Mutating a minibinder against a Pseudomonadota transporter

The target is a transporter from Pseudomonadota, or possibly one domain of it: MSTPETPPPAPPASKPTQPRNPLHGVTLEAMVVGLADYFGWDELGQQIPIRCFQIDPSVGSSLKFLRKTPWAREKVESLYLFMLRDQRRNAQD

The starting design is a 64-residue minibinder: MSKEEKKEVIEIFDFLEEILNRRYKRVKSEGGSSSAGKEALKIISRMQEALQISFIKFIKLLNN

Modelled complex:
Amino acid sequence: MSTPETPPPAPPASKPTQPRNPLHGVTLEAMVVGLADYFGWDELGQQIPIRCFQIDPSVGSSLKFLRKTPWAREKVESLYLFMLRDQRRNAQD
Amino acid sequence: MSKEEKKEVIEIFDFLEEILNRRYKRVKSEGGSSSAGKEALKIISRMQEALQISFIKFIKLLNN
């Protein structure tokens, strides 16, 4: 079973997401696939201008780069959280 | 630019990225959540972003 864990019950948490790690159970691959689906590779590469998103982007090449590049993984995680907040805000309007 | 020369430039970029990655990991592990640590991580990541932008521009110019 994939991670069925719902987001923390405090959705408008203006606080950092550190205490409970809202990415618990979310793989790097799931984040890359989700971001590519939501933004498209072109927009994703504009949001995070790294080589794996701008030069012949693919999920496989992105995972290879991100696994060895901690700062880039953290950018991906942050954008993924932003995407989730953006989806939630749009659903509340 | 020859295939060999392009490879050498890419290796230089990869080396620089590796140095910055090691610095990033060290700051993260030694107190990255402190105020001073967060500032240091921000500075290092800006350098890493600039290096990525430079690499991407270099590659795209070569492919044109």
């Amino acid at each position: 079973m994939s991670t069925p864990e719902t987001p923390p019950p405090a959705p408008p948490a203006s606080k950092p997401t550190q205490p409970r790690n809202p990415l618990h159970g979310v793989t790097l691959e799931a984040m890359v696939v989700g971001l590519a689906d939501y933004f498209g590779w072109d927009e994703l590469g504009q949001q995070i201008p790294i080589r794996c998103f701008q030069i012949d982007p693919s999920v496989g090449s992105s995972l290879k780069f991100l696994r060895k590049t901690p700062w880039a993984r953290e950018k991906v995680e942050s954008l993924y959280l932003f995407m989730l907040r953006d989806q939630r805000r749009n659903a509340q309007d | 630019m020859s295939k060999e020369e392009k490879k050498e430039v890419i290796e230089i970029f990869d080396f620089l990225e590796e140095i910055l990655n090691r610095r990033y990991k060290r700051v993260k592990s030694e107190g990255g959540s402190s105020s001073a640590g967060k500032e240091a991580l921000k500075i290092i990541s800006r350098m890493q972003e600039a290096l990525q932008i430079s690499f991407i521009k270099f590659i795209k110019l070569l492919n044109n």

The binder's first helix lies against the target's Arg51, Thr69, Pro70, Trp71 and Glu74. Its second helix shares Arg51 and Trp71 and also reaches the target's Pro49, Ile50, Gln54, Ile55 and Lys75.

All structures and outcomes here come from computation, not from measurement. Every mutation is in the binder, and each mutant is compared with the parent sequence, meaning the best design so far.

Binder Lys25 rests on target Pro70, Ile56 on Ile50, Arg51 and Gln54, and Ile59 on Ile55, while Lys60 hydrogen-bonds to Gln54. Relative to the parent sequence, is K25V+I56V+I59A+K60E a tighter or a looser binder?

Result: Far looser, by prediction, with no reliable bound structure. Shortening two hydrophobic side chains may strip away packing, but the four mutations cannot be judged separately.

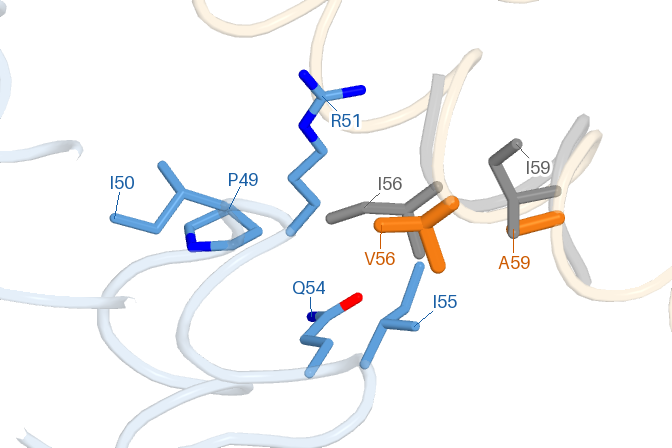
I56V and I59A near target Ile50, Arg51, Gln54 and Ile55, with old side chains gray, new ones orange and target residues blue. Only one of the repeated predictions is pictured each time, with dashes for its possible hydrogen bonds; some don't hold up in repeat predictions, and the text doesn't count them.

Binder Gln52 sits against target Ile50, Arg51 and Trp71 and hydrogen-bonds to the Arg51 backbone. Glu49 meets target Trp71 and Lys75, Glu17 grazes Thr69, and Lys38 has no lasting contact. After E17D+K38R+E49N+Q52G, does the design bind more or less avidly?

Result: Much less avidly, the prediction suggests, and its placement is uncertain. Glycine cannot replace the glutamine's contacts, nor asparagine the salt bridge to Lys75, and either loss could matter.

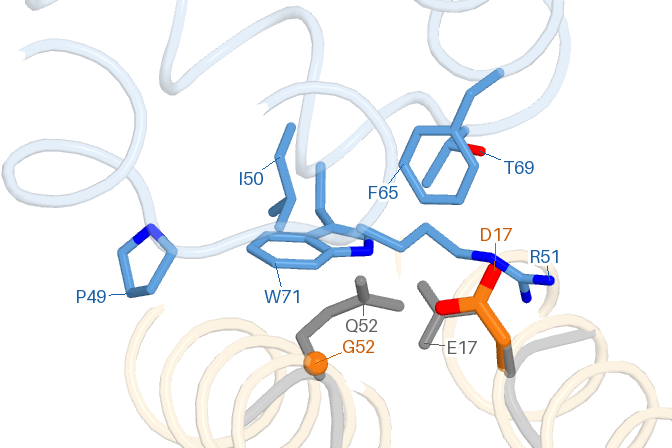
Q52G and E17D with target Ile50, Arg51, Thr69 and Trp71.

Glu17, on the binder's first helix, only brushes target Thr69. How would E17M alone change the interaction?

Result: It is predicted to weaken it. No dependable pose emerges, and so faint an original contact explains little. The position may prefer a polar side chain.

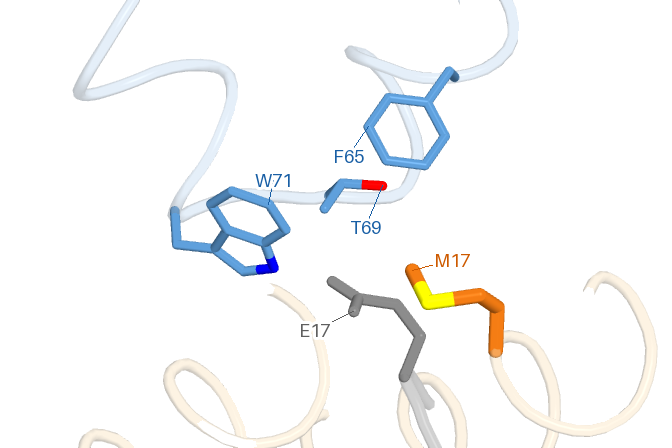
E17M beside target Phe65, Thr69 and Trp71.

Lys60, late in the binder's second helix, hydrogen-bonds to target Gln54. Does the K60T mutant hold on more tightly?

Result: Seemingly not; its predicted grip loosens, and its position is unresolved. Threonine is probably too short to reach Gln54 as lysine does.

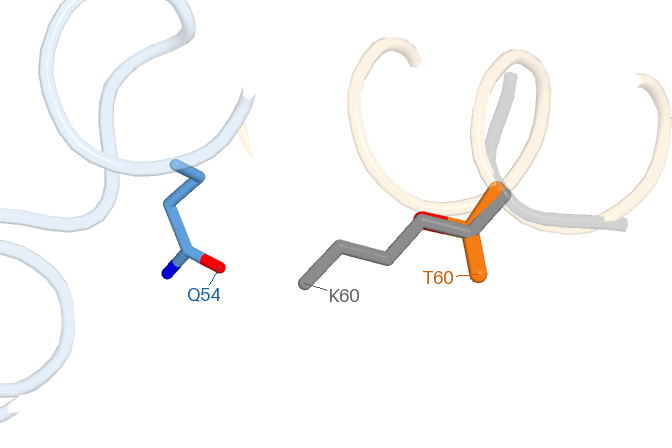
K60T beside target Gln54.

Binder Tyr24 leans on target Trp71 and hydrogen-bonds to Glu74. Glu49 meets target Trp71 and Lys75, Ile59 meets Ile55, and Lys60 meets Gln54. Is Y24F+E49I+I59T+K60D a stronger or weaker binder than the parent sequence?

Result: Far weaker, as computed, with no trustworthy pose. Losing the tyrosine hydroxyl, the glutamate charge and the lysine amine plausibly breaks three polar links at once.

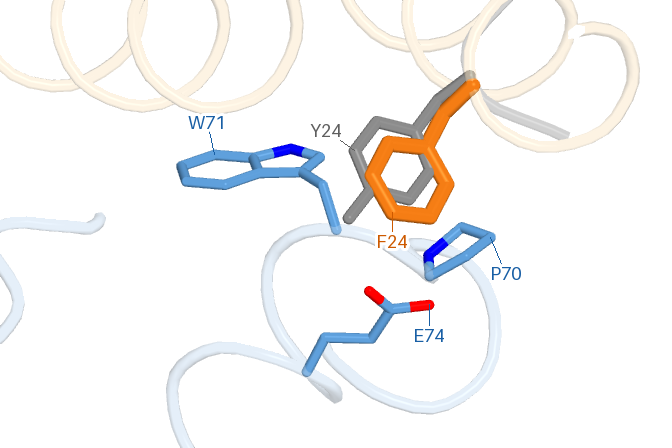
Y24F with target Pro70, Trp71 and Glu74.

Glu18, on the binder's first helix, has no persistent contact with the target. Is the E18D mutant a tighter or a looser binder?

Result: Tighter, by prediction, and it becomes the parent sequence. Asp18 makes no regular contact either, so the effect may be indirect. In this design, neighboring Glu17 forms a salt bridge with target Arg51 and rests on Phe65.

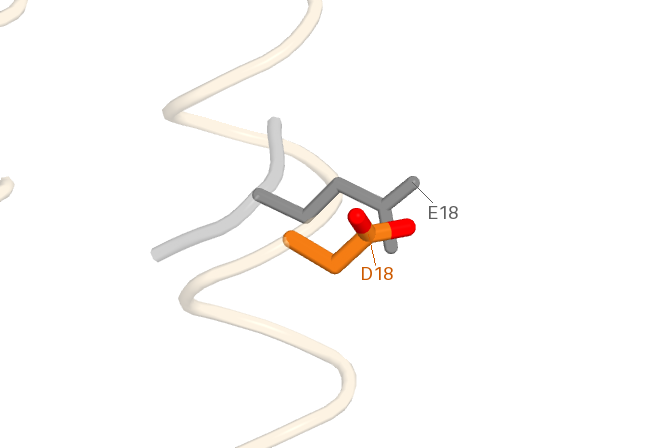
E18D, with no target residue near enough to draw.

Gln48, on the binder's second helix, lies against target Trp71. After Q48V, does the design bind more or less avidly?

Result: Less avidly, according to the model. Val48 still touches Trp71, but binder Glu49 no longer does. Valine branches close to the backbone, which may disturb how the helix seats against the ring.

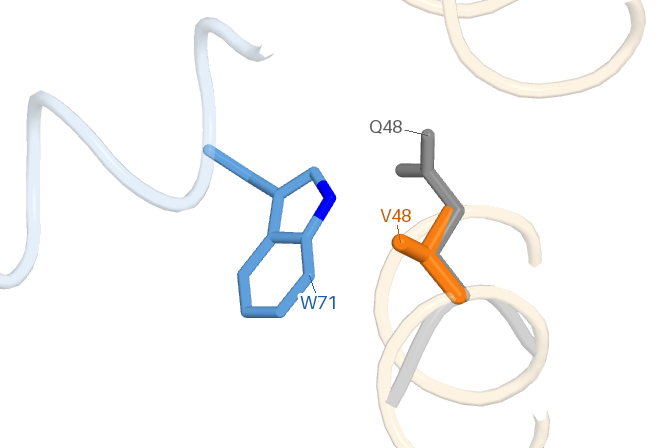
Q48V beside target Trp71.

Binder Glu17 engages target Arg51 and Phe65, and Asn21 touches Thr69 and hydrogen-bonds to the Lys68 backbone. Glu49 meets target Trp71 and Lys75, while Phe55 covers Arg51 and Ile55. How would E17F+N21Q+E49K+F55Y change the interaction?

Result: It is expected to weaken it greatly, and no clear binding mode remains. Two salt bridges lose their acidic partners, and the new Lys49 may repel target Lys75.

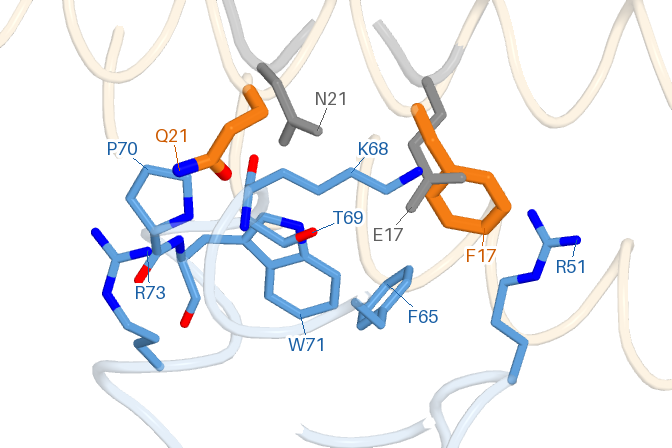
N21Q and E17F with target Arg51, Phe65, Lys68 and Thr69.

Binder Glu17 pairs with target Arg51, Lys25 rests on Pro70, and Gln48 and Glu49 both touch Trp71, with Glu49 also pairing with Lys75. Does E17F+K25W+Q48W+E49D hold on more tightly?

Result: Seemingly not; its computed grip loosens sharply. The mutant cannot be placed reliably, perhaps because three new aromatic side chains crowd the interface.

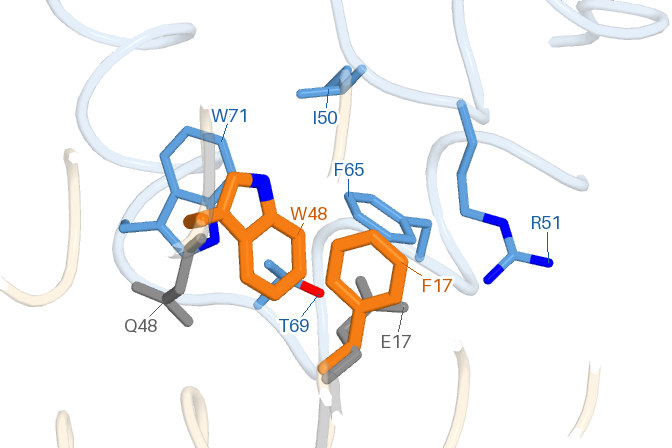
E17F and Q48W with target Arg51, Phe65 and Trp71.

Binder Glu17 contacts target Arg51 and Phe65, Lys25 contacts Pro70, Gln48 contacts Trp71, and Lys60 bonds to Gln54. Is E17Q+K25I+Q48G+K60R a stronger or weaker binder than the parent sequence?

Result: Far stronger, by prediction, and all four mutations are carried forward. Ile25 keeps the Pro70 contact and Arg60 the hydrogen bond to Gln54. Gln17 gives up the salt bridge to Arg51 and, like Gly48, only skims Trp71. Elsewhere, binder Asn21 gains a hydrogen bond to target Trp71, and Glu49 and Ile53 gain contacts with target Pro49. Glycine may let the helices settle around the tryptophan, and isoleucine suits proline's nonpolar ring, but no single mutation can take the credit.

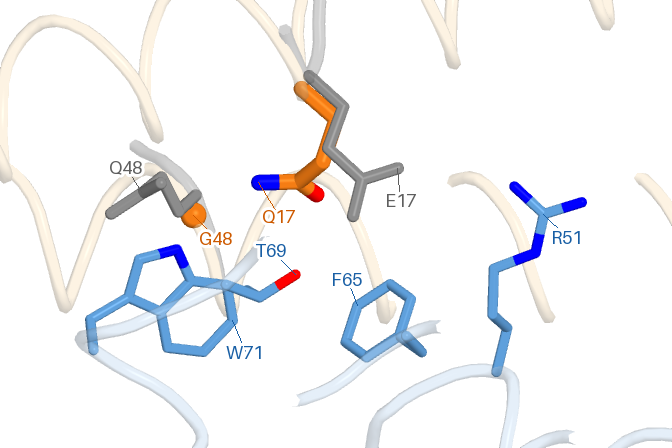
E17Q and Q48G with target Arg51, Phe65, Thr69 and Trp71.

On the binder's second helix, Ser45 now touches target Trp71, while Ser35, Glu39 and Leu62 have no steady partners on the target. Is S35A+E39R+S45A+L62V a tighter or a looser binder?

Result: Tighter, as modelled, making this the parent sequence. Ala45 stays against Trp71, and the other three remain unengaged. A methyl group may suit the ring better than a hydroxyl-bearing side chain, and alanine favors helices, though the contributions are not separated.

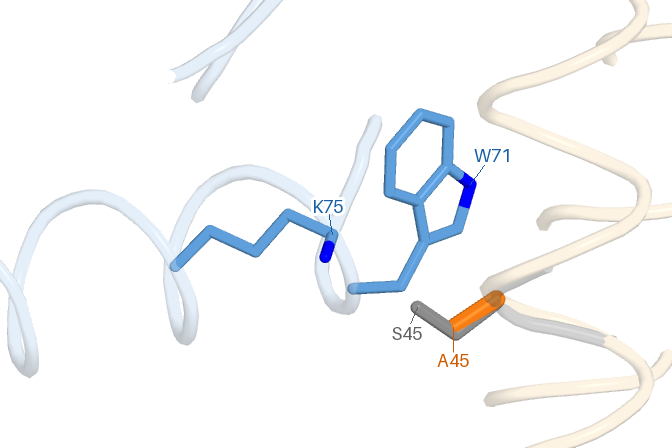
S45A beside target Trp71 and Lys75.

Ala36, early in the binder's second helix, makes no lasting target contact. After A36S, does the design bind more or less avidly?

Result: Apparently neither; predicted binding looks unchanged. Ser36 also stays out of the interface, which is likely why, and the mutation is not kept.

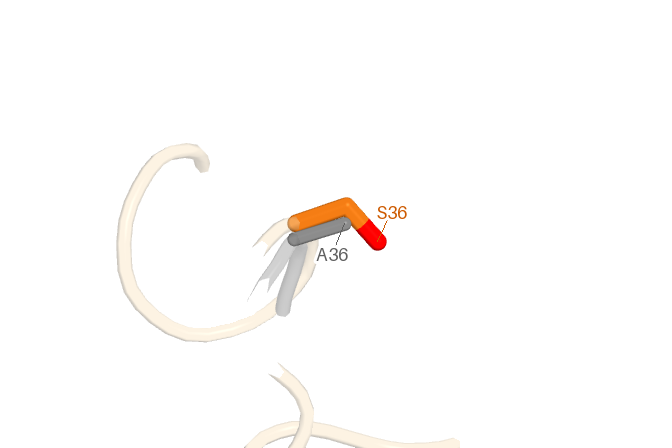
A36S, with no target residue close enough to show.

Binder Asn21 hydrogen-bonds to target Thr69, Trp71 and the Lys68 backbone. Tyr24 spans target Pro70, Trp71 and Glu74, Ile53 touches Pro49, and Arg60 bonds to Gln54. How would N21Y+Y24A+I53F+R60H change the interaction?

Result: It is predicted to weaken it severely, leaving no convincing pose. Tyrosine probably cannot fit the asparagine's compact bonding network, and alanine at 24 removes a broad packing surface. The other two mutations may also contribute.

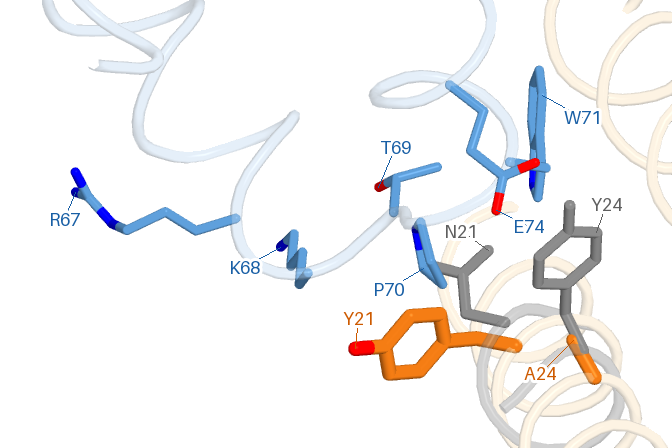
N21Y and Y24A with target Lys68, Thr69, Pro70, Trp71 and Glu74.

Binder Gly48 makes only glancing contact with target Trp71. Does the G48R mutant hold on more tightly?

Result: Seemingly not; its modelled grip loosens drastically, and the complex is poorly defined. Arginine probably finds too little room beside Trp71. Length is not the whole story, since valine fares worse here than the longer glutamine, so shape seems to matter too.

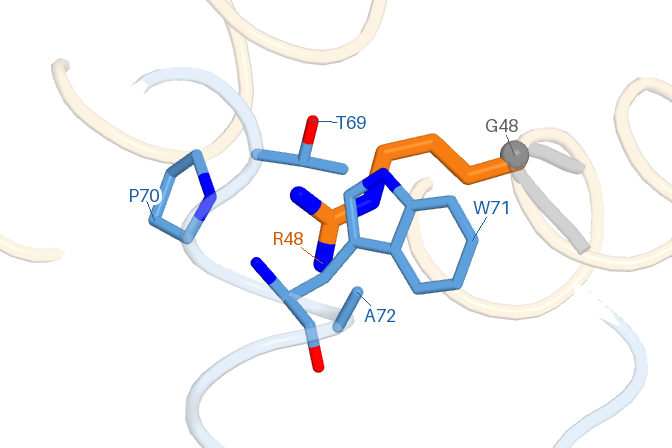
G48R near target Thr69, Pro70, Trp71 and Ala72.

Binder Ala45, Glu49 and Gln52 all touch target Trp71. Glu49 also pairs with target Lys75, Gln52 bonds to the Arg51 backbone, and Phe55 covers Arg51 and Ile55. Is A45P+E49L+Q52I+F55K a stronger or weaker binder than the parent sequence?

Result: Far weaker, by prediction, without a settled pose. Proline may kink the helix, leucine and isoleucine cannot make the polar links, and lysine would bring a positive charge near target Arg51.

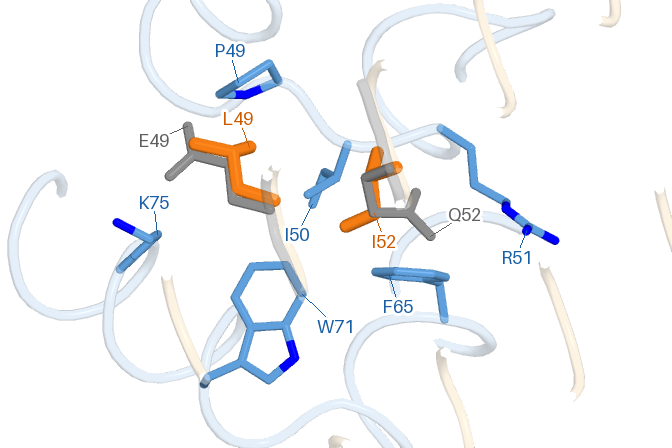
Q52I and E49L with target Pro49, Arg51, Trp71 and Lys75.

Lys3, at the start of the binder's first helix, has no regular target contact. Is the K3E mutant a tighter or a looser binder?

Result: Neither; computed affinity roughly matches that of the parent sequence, which stays in place. Glu3 finds no partner either, so the reversed charge is probably too remote to matter.

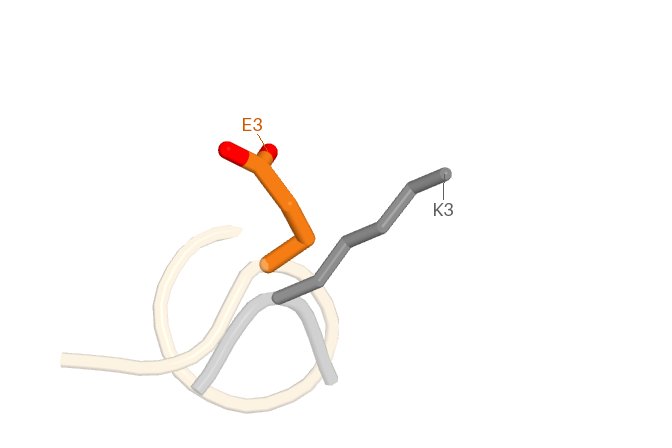
K3E, with no target residue within drawing range.

Binder Gln17 grazes target Trp71, and Asn21 bonds to Lys68, Thr69 and Trp71. Glu49 meets target Pro49, Trp71 and Lys75, and Phe55 lies over Arg51 and Ile55. After Q17L+N21E+E49L+F55D, does the design bind more or less avidly?

Result: Much less avidly, the model suggests, and no bound arrangement is credible. Likely costs include disrupted hydrogen bonds at 21, the lost salt bridge at 49 and the lost aromatic surface at 55.

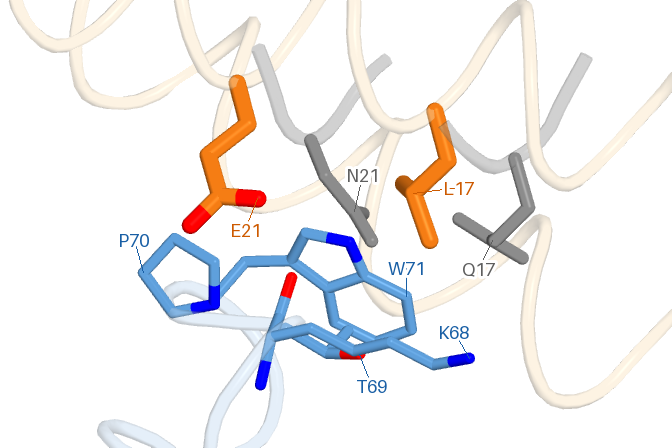
N21E and Q17L with target Lys68, Thr69, Pro70 and Trp71.

Phe15, on the binder's first helix, does not consistently touch the target. How would F15A change the interaction?

Result: By prediction, it likely wouldn't change it. Ala15 is equally uninvolved, suggesting the interface does not depend on this ring, and the parent sequence is retained.

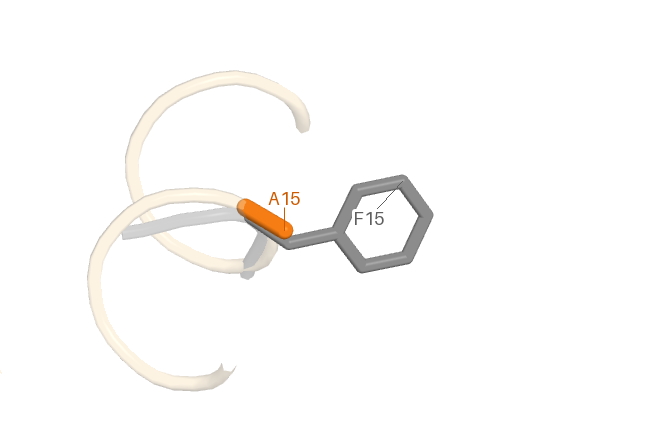
F15A, with no target residue near enough to appear.

The best design overall carries E17Q+E18D+K25I+S35A+E39R+S45A+Q48G+K60R+L62V. It has a confidently modelled interface and is predicted to bind far better than the starting design.

Its sequence is: MSKEEKKEVIEIFDFLQDILNRRYIRVKSEGGSSAAGKRALKIIARMGEALQISFIKFIRLVNN

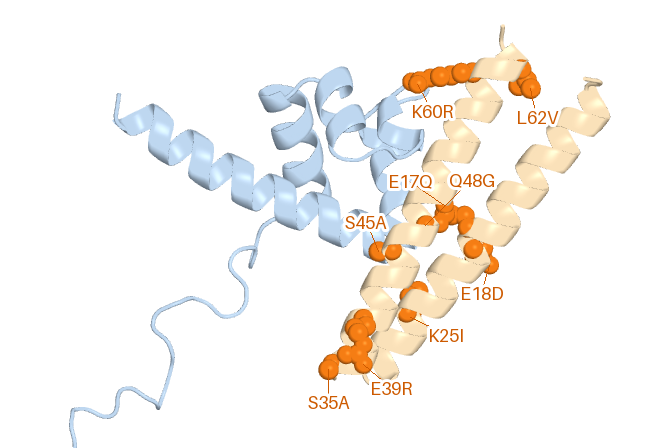
The final complex, with the target pale blue, the binder pale orange and side chains that differ from the start as orange spheres.

The predictions favor a binder that fits closely around target Trp71. On the first helix, that means a compact amide, Asn21, to bond with target Lys68, Thr69 and Trp71, an aromatic with a hydroxyl, Tyr24, for Trp71 and Glu74, and a nonpolar surface, Ile25, for Pro70. Binder Asp14 and Lys28 add salt bridges to target Arg51 and Glu74, though neither is tested by mutation.

On the second helix, the favored design keeps Ala45 and Gly48 small beside the tryptophan, offers acidic Glu49 to target Lys75, and uses the amide of Gln52 to bond with the Arg51 backbone. Hydrophobic binder residues Ile53, Phe55, Ile56 and Ile59 cover the target stretch from Pro49 to Ile55, and a long hydrogen-bond donor at 60, arginine or lysine, reaches target Gln54.

Single mutants argue against methionine at binder position 17, valine or arginine at 48, and threonine at 60, and in favor of aspartate at 18. The predictions also disfavor replacing binder Asn21, Tyr24, Glu49, Gln52 or the hydrophobic cluster, although that evidence comes only from combined mutations.